# An antibody Fv against a Sulfoacidibacillus stress-response barrel protein

The starting design is an antibody Fv that sits on a largely helical patch of a stress-response A/B barrel domain-containing protein from Sulfoacidibacillus.

Target, possibly a single domain of the protein: MVEHVVLIKWKADVSEAEKQHLLESLKALRDQIEGIQELRVGHNFSARSLGYDAGLVVTFADVESLSSYGPHPLHQKVAVRLNQAADLLALDFHPL

Starting design: VH: QVQLQQSGPGLVKPSGTLSLTCAVSGASSNVEYVQSWVRQSPGRGLEWIGGIYDNLVKLYSPSLKSRVTMSVDQPKNQFSLHLTSVTAADTAVYYCARTEVGGDYWGQGTLVTVSS VL: DIQLTQSPSSLSVSVGDRVTITCRASQAIKQALAWYQQKPGKAPKLLLYAADELQSGVPSRFSGSGSGTDFTLTISSLQPEDFATYYCQHVGKTYFFGGGTKVEIK

Predicted starting complex, target first:
């Protein structure tokens, strides 16, 4: 089991509509890409977040499924726009 | 200005091991990427050999899986291909490549000839 | 294993022609398909990803369409620099290429 965590910090001048569109696009990947066990995305409500505004958590059965997700063209469609709109921090781990 | 520079011998004896290295410069460490090896033999199209996702997961072509290994030297920003038990059918131009969000970068190509 | 069949294997065309190249997948791959251009003696160059998304710096005369099993690459008005071999690629558990389509001057 692999947990893929992405923290999202929006760049200046990104509209609320674009932010919502990108988060919805990430959510939609659950049904577009094989190998995703769970996918959750949402807005941060914590004060201790170093300026990060949103988070994505994706659960995979194994690292091979993660490696299919990352470069997947439908993920890349969203990722190009997301990288233009935000600074990202990613963390991958095996649950203990 | 991501650049990929290939190195390694262009001549390998039959039953030997083909070994190539790709040095990556100018790449960001904070993006997702796949680093791959692709070959092209005379009169054939492109053949994917394998790739390494984010220095983590190695994927190999099923037809080559028993003979191929790939490795990463992260401090040197290098990744390597090893193909064992080579025959004349392995004669090809070998390319390394890096694909990332918004980026597609290829090495210069290395002709490797398998000959006694 | 996903197999990709490109057609035609070669074309003889003139500058200004509309060019259409097809790629058929052995099973549905949604939009997990890329298109590459390769000129003699050069490495391949990514043109499109996700079936229909232009790579940065690629001229707008290139377009792609399709989902599922049947995909096309279209060059709306062929330019002299577009004479090359074109490859489709499926991106999934493996990264297999199609057999290529050579576009030659008539």
């Amino acid at each position: 089991m692999v947990e893929h965590v992405v923290l999202i910090k929006w760049k200046a001048d990104v509209s609320e509509a674009e932010k919502q569109h990108l988060l919805e696009s990430l959510k939609a990947l659950r049904d577009q890409i094989e190998g995703i066990q769970e996918l959750r995305v949402g807005h941060n409500f914590s004060a201790r977040s170093l300026g990060y505004d949103a988070g994505l958590v994706v659960t995979f059965a194994d690292v091979e499924s993660l490696s299919s997700y990352g470069p997947h063209p439908l993920h890349q469609k969203v990722a190009v726009r997301l990288n233009q709109a935000a600074d990202l921090l990613a963390l991958d781990f095996h649950p203990l | 200005q991501v650049q990929l520079q290939q190195s390694g011998p262009g001549l390998v004896k039959p039953s030997g091991t083909l070994s190539l290295t790709c040095a990556v410069s100018g790449a960001s460490s904070n993006v997702e990427y796949v680093q791959s090896w692709v070959r092209q033999s005379p009169g054939r199209g492109l053949e994917w050999i394998g790739g390494i996702y984010d220095n983590l997961v190695k994927l190999y072509s099923p037809s080559l899986k028993s003979r191929v290994t790939m490795s990463v030297d992260q401090p040197k920003n290098q990744f390597s291909l090893h193909l064992t038990s080579v025959t004349a059918a392995d004669t090809a131009v070998y390319y390394c490549a890096r694909t990332e969000v918004g980026g597609d970068y290829w090495g210069q190509g290395t002709l490797v000839t398998v000959s006694s | 294993d996903i197999q990709l069949t490109q057609s035609p294997s070669s074309l003889s065309v003139s500058v200004g022609d509309r060019v259409t190249i097809t790629c058929r997948a052995s099973q549905a791959i949604k939009q997990a398909l890329a298109w590459y251009q390769q000129k003699p003696g050069k490495a391949p160059k990514l043109l499109l990803y996700a079936a229909d998304e232009l790579q940065s710096g690629v001229p707008s005369r290139f377009s792609g369409s399709g989902s599922g099993t049947d995909f096309t690459l279209t060059i709306s008005s062929l330019q002299p620099e577009d004479f090359a071999t074109y490859y489709c690629q499926h991106v999934g558990k493996t990264y297999f290429f199609g057999g290529g389509t050579k576009v030659e001057i008539k």

Numbering runs sequentially along each chain. Every structure and effect on binding here is computed, not measured.

The target's Pro71 lies against heavy Val34 and Tyr53, and its Pro73 against light Ala32, Ala50 and Val91. To one side, heavy CDR-H2 covers the target helix around Ser67. To the other, heavy Val101 meets target Ala79 and Val80, and light Asp52 forms a salt bridge with target Lys77. Each round is compared with the reference, the best design so far.

## Round 1: Heavy Asp54

Proline goes in place of heavy Asp54, a CDR-H2 residue close to the like-charged target Asp92. The calculation favors the replacement, and it enters the reference. Proline makes no lasting contact, but neighboring heavy Asn55 gains a hydrogen bond to target Ser67. Relief of repulsion is a likely reason, perhaps helped by a stiffer loop.

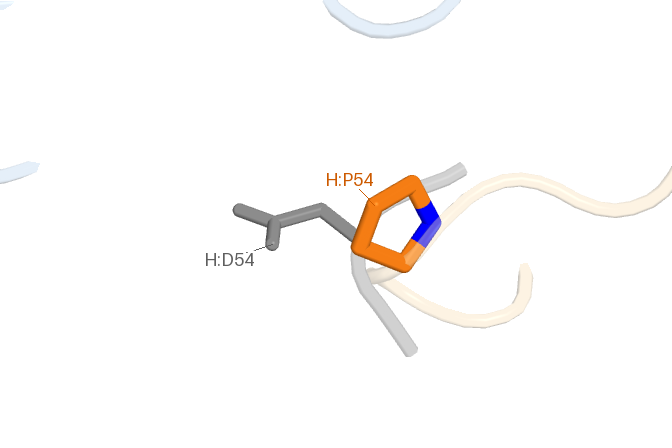
Proline (orange, as for all new side chains) in place of heavy Asp54 (gray, as for all old ones), with no target residue (otherwise blue) near enough to draw. Only one of the repeated predictions is pictured each time, with dashes for its possible hydrogen bonds; the discussion ignores those that don't recur across predictions.

## Round 2: Heavy Gly102

In CDR-H3, proline is tried in place of heavy Gly102, which has no stable target contact. This is predicted to be neutral, so glycine stays. Proline finds no partner either, and the contacts gained and lost elsewhere may simply cancel.

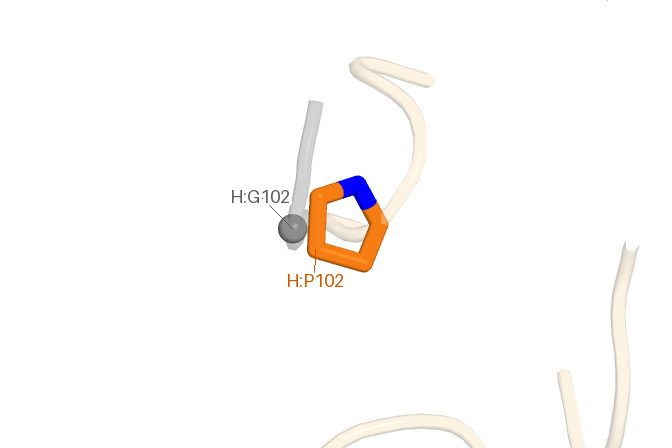
Proline in place of heavy Gly102, with the old binder laid onto the new pose and no target residue near enough to draw.

## Round 3: Light Lys30

Serine goes in place of light Lys30, which in the reference hydrogen-bonds from CDR-L1 to the backbone of target Asp31. By the model, this design is more likely to bind, and it becomes the reference. Serine rests against target Gln32, while light Val91 gains a backbone hydrogen bond to target His72. A small side chain may let the light chain settle more snugly.

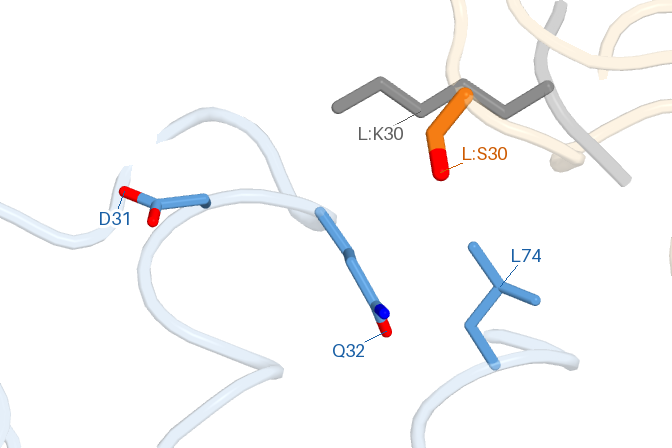
Serine in place of light Lys30, with target Asp31, Gln32 and Leu74.

## Round 4: Light Ala32

Asparagine is tried in place of light Ala32, which only grazes target His72 and Leu74. The calculation strongly disfavors it. Asparagine hydrogen-bonds to target His72 and the backbone of target Gln32, but light Ser30 and Lys93 lose their packing against target Gln32 and Glu34, respectively. In these surroundings, the new bonds apparently do not repay the cost of fitting a larger residue.

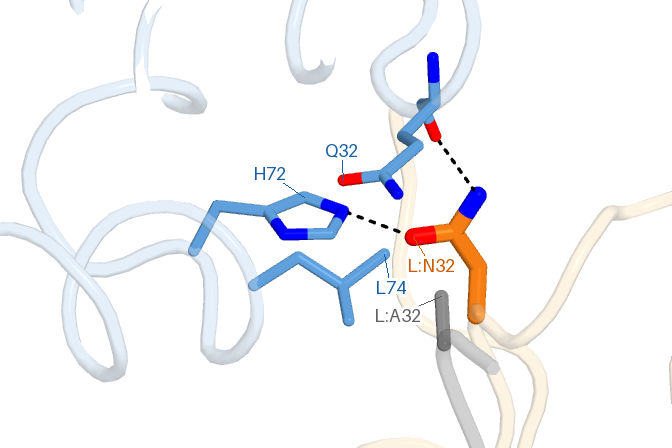
Asparagine in place of light Ala32, with target Gln32, His72 and Leu74.

## Round 5: Heavy Val57, light Ala32, Glu53 and Gly92

Phenylalanine goes in place of heavy Val57, which lies against target Val63, Glu64 and Ser67. The light chain takes threonine in place of Ala32, aspartate in place of Glu53 and asparagine in place of Gly92. That glutamate pairs with target Lys77, while the other two make only glancing contacts.

The set is predicted to be deleterious. Phenylalanine and aspartate keep the old partners and threonine meets target Pro73, but heavy-chain contacts with target Glu64, Ser68 and Pro71 are lost elsewhere. No single replacement can be blamed.

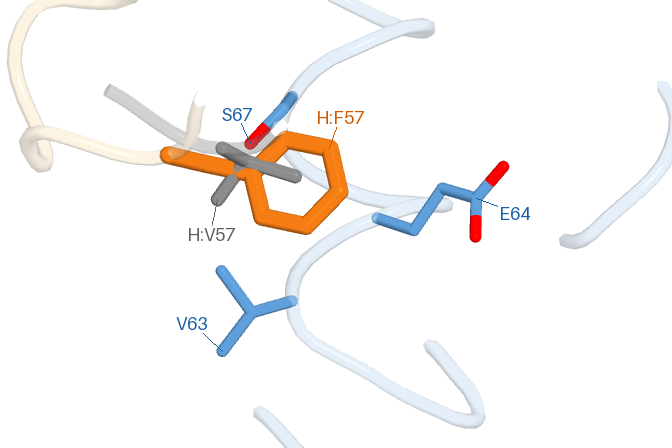
Phenylalanine in place of heavy Val57, with target Val63, Glu64 and Ser67.

## Round 6: Heavy Tyr33 and Tyr53, light Ser30 and Ala32

The heavy chain takes isoleucine in place of Tyr33, which brushes target Pro71, and tryptophan in place of Tyr53, which spans target Ser67, Ser68 and Pro71. The light chain takes asparagine in place of Ser30, the partner of target Gln32, and glycine in place of Ala32.

This design is much less likely to bind, by the model. Isoleucine reaches target Gly70 and Pro71, but tryptophan holds only target Ser67, and asparagine has no steady partner. Either loss could contribute.

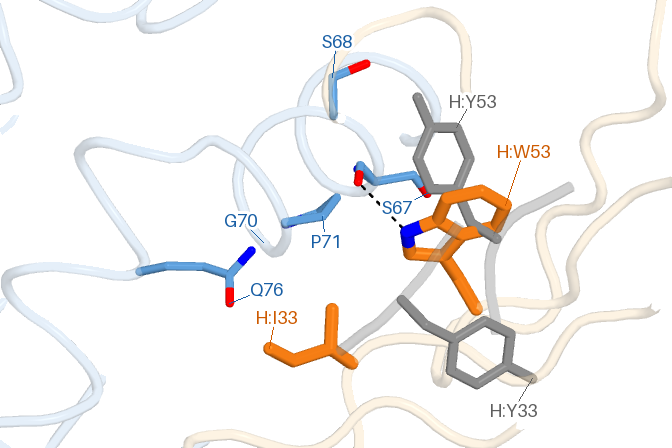
Tryptophan in place of heavy Tyr53 and isoleucine in place of heavy Tyr33, with target Ser67, Ser68, Gly70 and Pro71.

## Round 7: Heavy Tyr53

Arginine alone goes in place of heavy Tyr53, removing the ring from target Ser67, Ser68 and Pro71. The calculation disfavors it. Arginine keeps both serines but loses the proline, and the pose shifts. Aromatic rings stack well on proline, which a flexible, charged side chain probably cannot match.

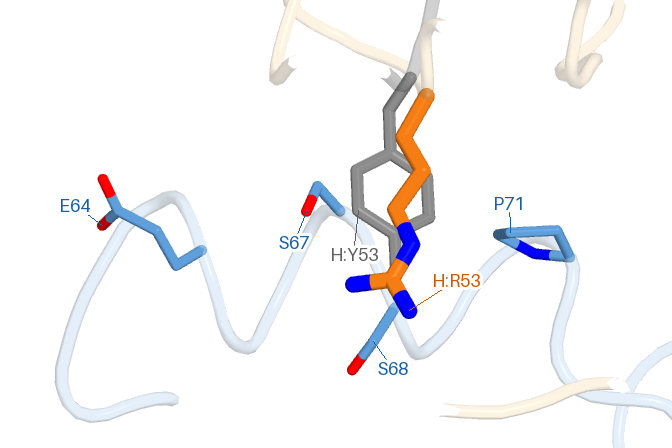
Arginine in place of heavy Tyr53, with target Glu64, Ser67, Ser68 and Pro71.

## Round 8: Heavy Tyr53

Histidine in place of heavy Tyr53 offers those same target residues a different ring. It is predicted to be strongly deleterious. Histidine touches target Ser67 and bonds to its backbone, but leaves target Ser68 and Pro71. Tyrosine's broad coverage seems worth more than an added hydrogen bond.

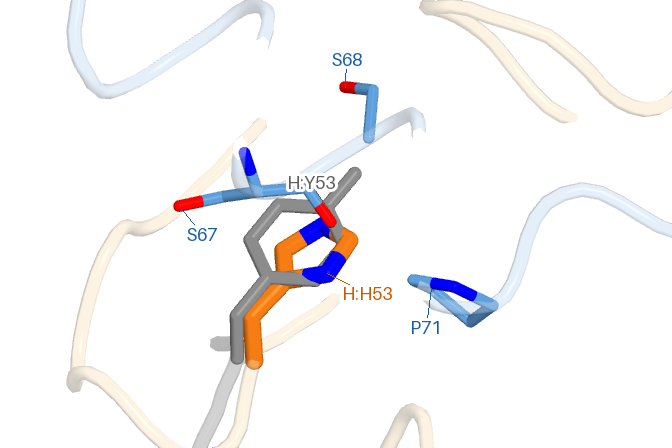
Histidine in place of heavy Tyr53, with target Ser67, Ser68 and Pro71.

## Round 9: Light Ser30

Threonine in place of light Ser30 adds a methyl group where serine meets target Gln32. The model finds binding less likely. Threonine only skims target Gln32 and Leu74, and the backbone bond from light Val91 to target His72 disappears. Branching may prevent the close seating that serine allows.

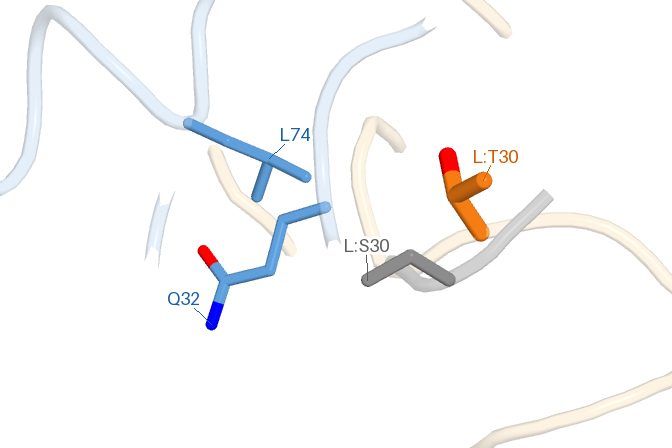
Threonine in place of light Ser30, with target Gln32 and Leu74.

## Round 10: Heavy Tyr53, light Ala50, Val91 and Lys93

Arginine returns in place of heavy Tyr53, while the light chain takes asparagine in place of Ala50, glycine in place of Val91 and glutamate in place of Lys93. The alanine hardly reaches the target, and the valine engages target His72 and Pro73. The lysine touches target Glu34 and Glu64, pairs with target Asp62 and hydrogen-bonds to target Ser65.

The combination is heavily disfavored by the calculation. No reliable pose emerges, so new contacts cannot be read, though a glutamate among acidic target residues is a plausible liability.

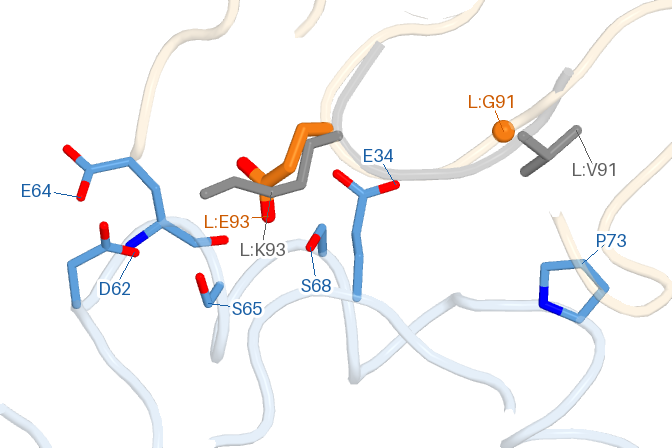
Glutamate in place of light Lys93 and glycine in place of light Val91, laid onto the earlier pose, with target Glu34, Asp62, Glu64 and Pro73.

## Round 11: Heavy Tyr53 and Leu59, light Tyr49 and Val91

The heavy chain takes lysine in place of Tyr53 and arginine in place of Leu59, which leans on target Glu64. The light chain takes arginine in place of Tyr49 and methionine in place of Val91, both near target Pro73. Binding becomes far less likely, by the model. The Fv cannot be placed with confidence, so contacts offer no explanation.

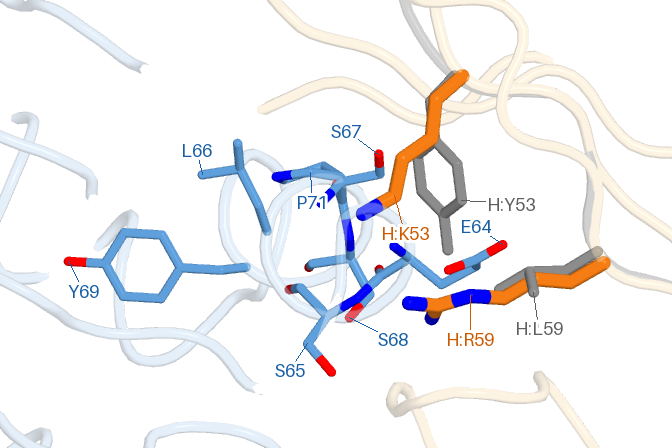
Lysine in place of heavy Tyr53 and arginine in place of heavy Leu59, laid onto the earlier pose, with target Glu64 through Tyr69 and Pro71.

## Round 12: Light Lys93

Histidine goes in place of light Lys93, the CDR-L3 residue contacting target Glu34, Asp62, Glu64 and Ser65. The predicted effect is deleterious. Histidine retains only target Glu34, probably because it is too short and too weakly charged to serve this acidic patch.

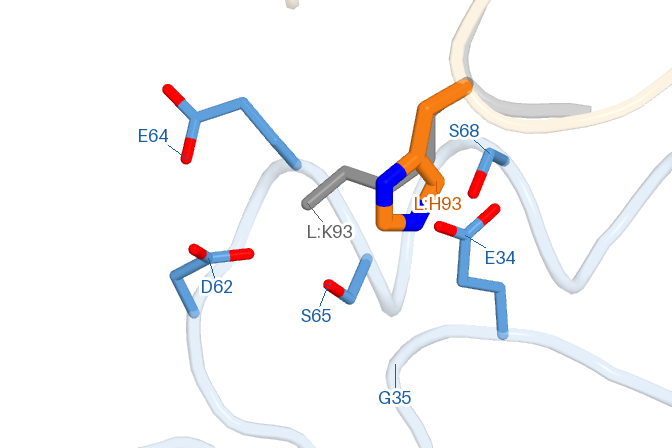
Histidine in place of light Lys93, with target Glu34, Asp62, Glu64 and Ser65.

## Round 13: Heavy Leu59, light Ala32, Val91 and Thr94

Phenylalanine goes in place of heavy Leu59, against target Glu64. The light chain takes asparagine in place of Ala32, serine in place of Val91 and leucine in place of Thr94. The alanine grazes target His72 and Leu74, the valine holds target His72 and Pro73, and the threonine has no regular partner.

The calculation favors the set, and all four enter the reference. Asparagine hydrogen-bonds to target His72 and nestles against it and target Pro73 and Leu74, while serine makes only slight contact. Phenylalanine keeps target Glu64, leucine stays unengaged, and heavy Pro54 now meets target Ser67 and Pro71. Since this asparagine alone is strongly disfavored, the smaller serine may make room for it, but no variant isolates that pairing.

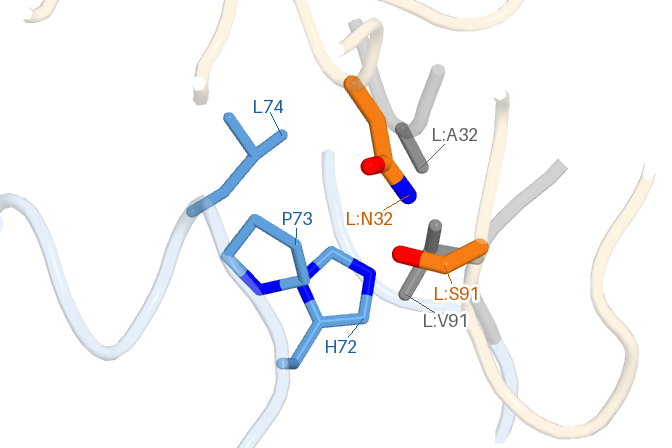
Asparagine in place of light Ala32 and serine in place of light Val91, with target His72, Pro73 and Leu74.

## Round 14: Heavy Tyr53 and Pro54, light Ser30 and Glu53

Valines go in place of heavy Tyr53 and Pro54, both contacting target Ser67 and Pro71. The light chain takes isoleucine in place of Ser30, now just brushing target Gln32 and Leu74, and arginine in place of Glu53, a salt-bridge partner of target Lys77.

Together they are predicted to be severely deleterious. With no trustworthy pose, loss of the ring and repulsion from the target lysine remain conjectures.

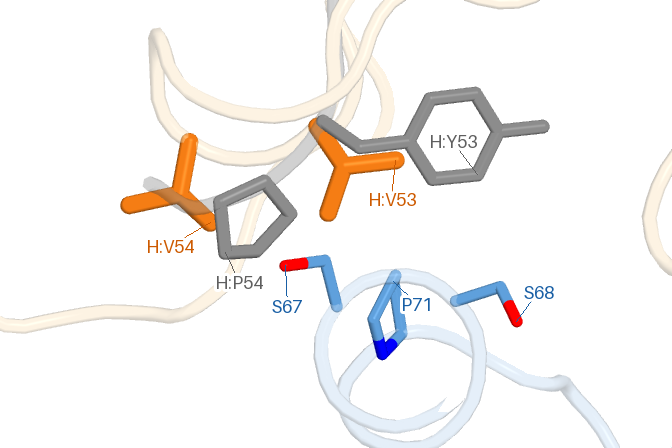
Valines in place of heavy Tyr53 and Pro54, laid onto the earlier pose, with target Ser67, Ser68 and Pro71.

## Round 15: Heavy Glu100

Glutamine in place of heavy Glu100 removes a CDR-H3 charge that has no steady target partner. The prediction is neutral, and the reference stands. Glutamine merely brushes target Gln76, suggesting that this charge matters little.

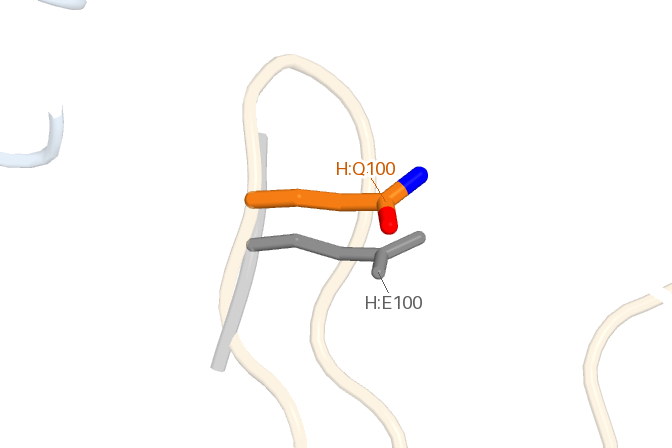
Glutamine in place of heavy Glu100, with no target residue near enough to draw.

## Round 16: Heavy Asn55

Threonine goes in place of heavy Asn55, which hydrogen-bonds to target Ser67. The replacement is disfavored by the calculation. Threonine keeps that bond and adds contact with target Val63, but heavy Pro54 lets go of target Ser67 and Pro71. The branched side chain may subtly reshape CDR-H2.

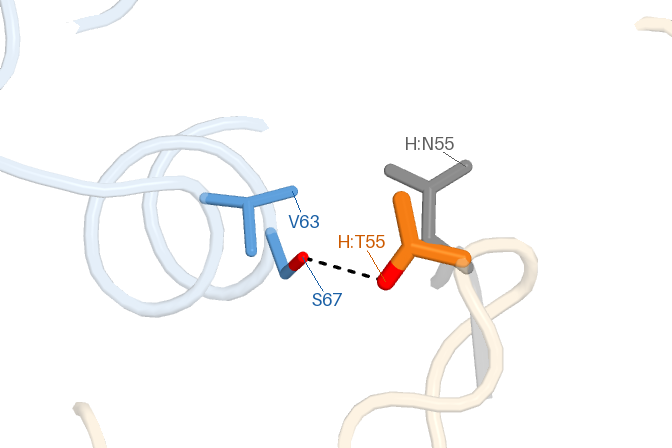
Threonine in place of heavy Asn55, with target Val63 and Ser67.

## What this target wants

The best design is the reference from round 13, carrying heavy Pro54 and Phe59 with light Ser30, Asn32, Ser91 and Leu94. By the model it is far more likely to bind than the start, though confidence in its interface is moderate.

Final design: VH: QVQLQQSGPGLVKPSGTLSLTCAVSGASSNVEYVQSWVRQSPGRGLEWIGGIYPNLVKFYSPSLKSRVTMSVDQPKNQFSLHLTSVTAADTAVYYCARTEVGGDYWGQGTLVTVSS VL: DIQLTQSPSSLSVSVGDRVTITCRASQAISQNLAWYQQKPGKAPKLLLYAADELQSGVPSRFSGSGSGTDFTLTISSLQPEDFATYYCQHSGKLYFFGGGTKVEIK

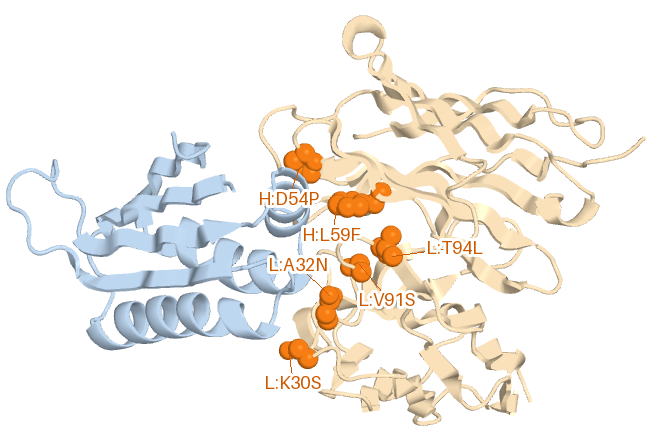
The final complex, with the target pale blue, the binder pale orange and side chains that differ from the start as orange spheres.

On the heavy chain, the predictions favor Tyr53 spanning target Ser67, Ser68 and Pro71, followed by proline rather than aspartate at 54 and a hydrogen-bonding asparagine at 55. Hydrophobic residues at heavy 34, 57, 59 and 101 supply the surrounding packing.

On the light chain, they favor a small serine at 30 and lysine at 93, toward the target's acidic patch. Light Asp52 and Glu53 pair with target Lys77, although neither is tested alone. Light Asn32 suits the target's His72 to Leu74 stretch, but is favored only alongside its companion replacements.

The predictions argue against replacing heavy Tyr53, enlarging light Ser30 or removing the positive charge of light Lys93, and against gaining a hydrogen bond at the cost of existing packing.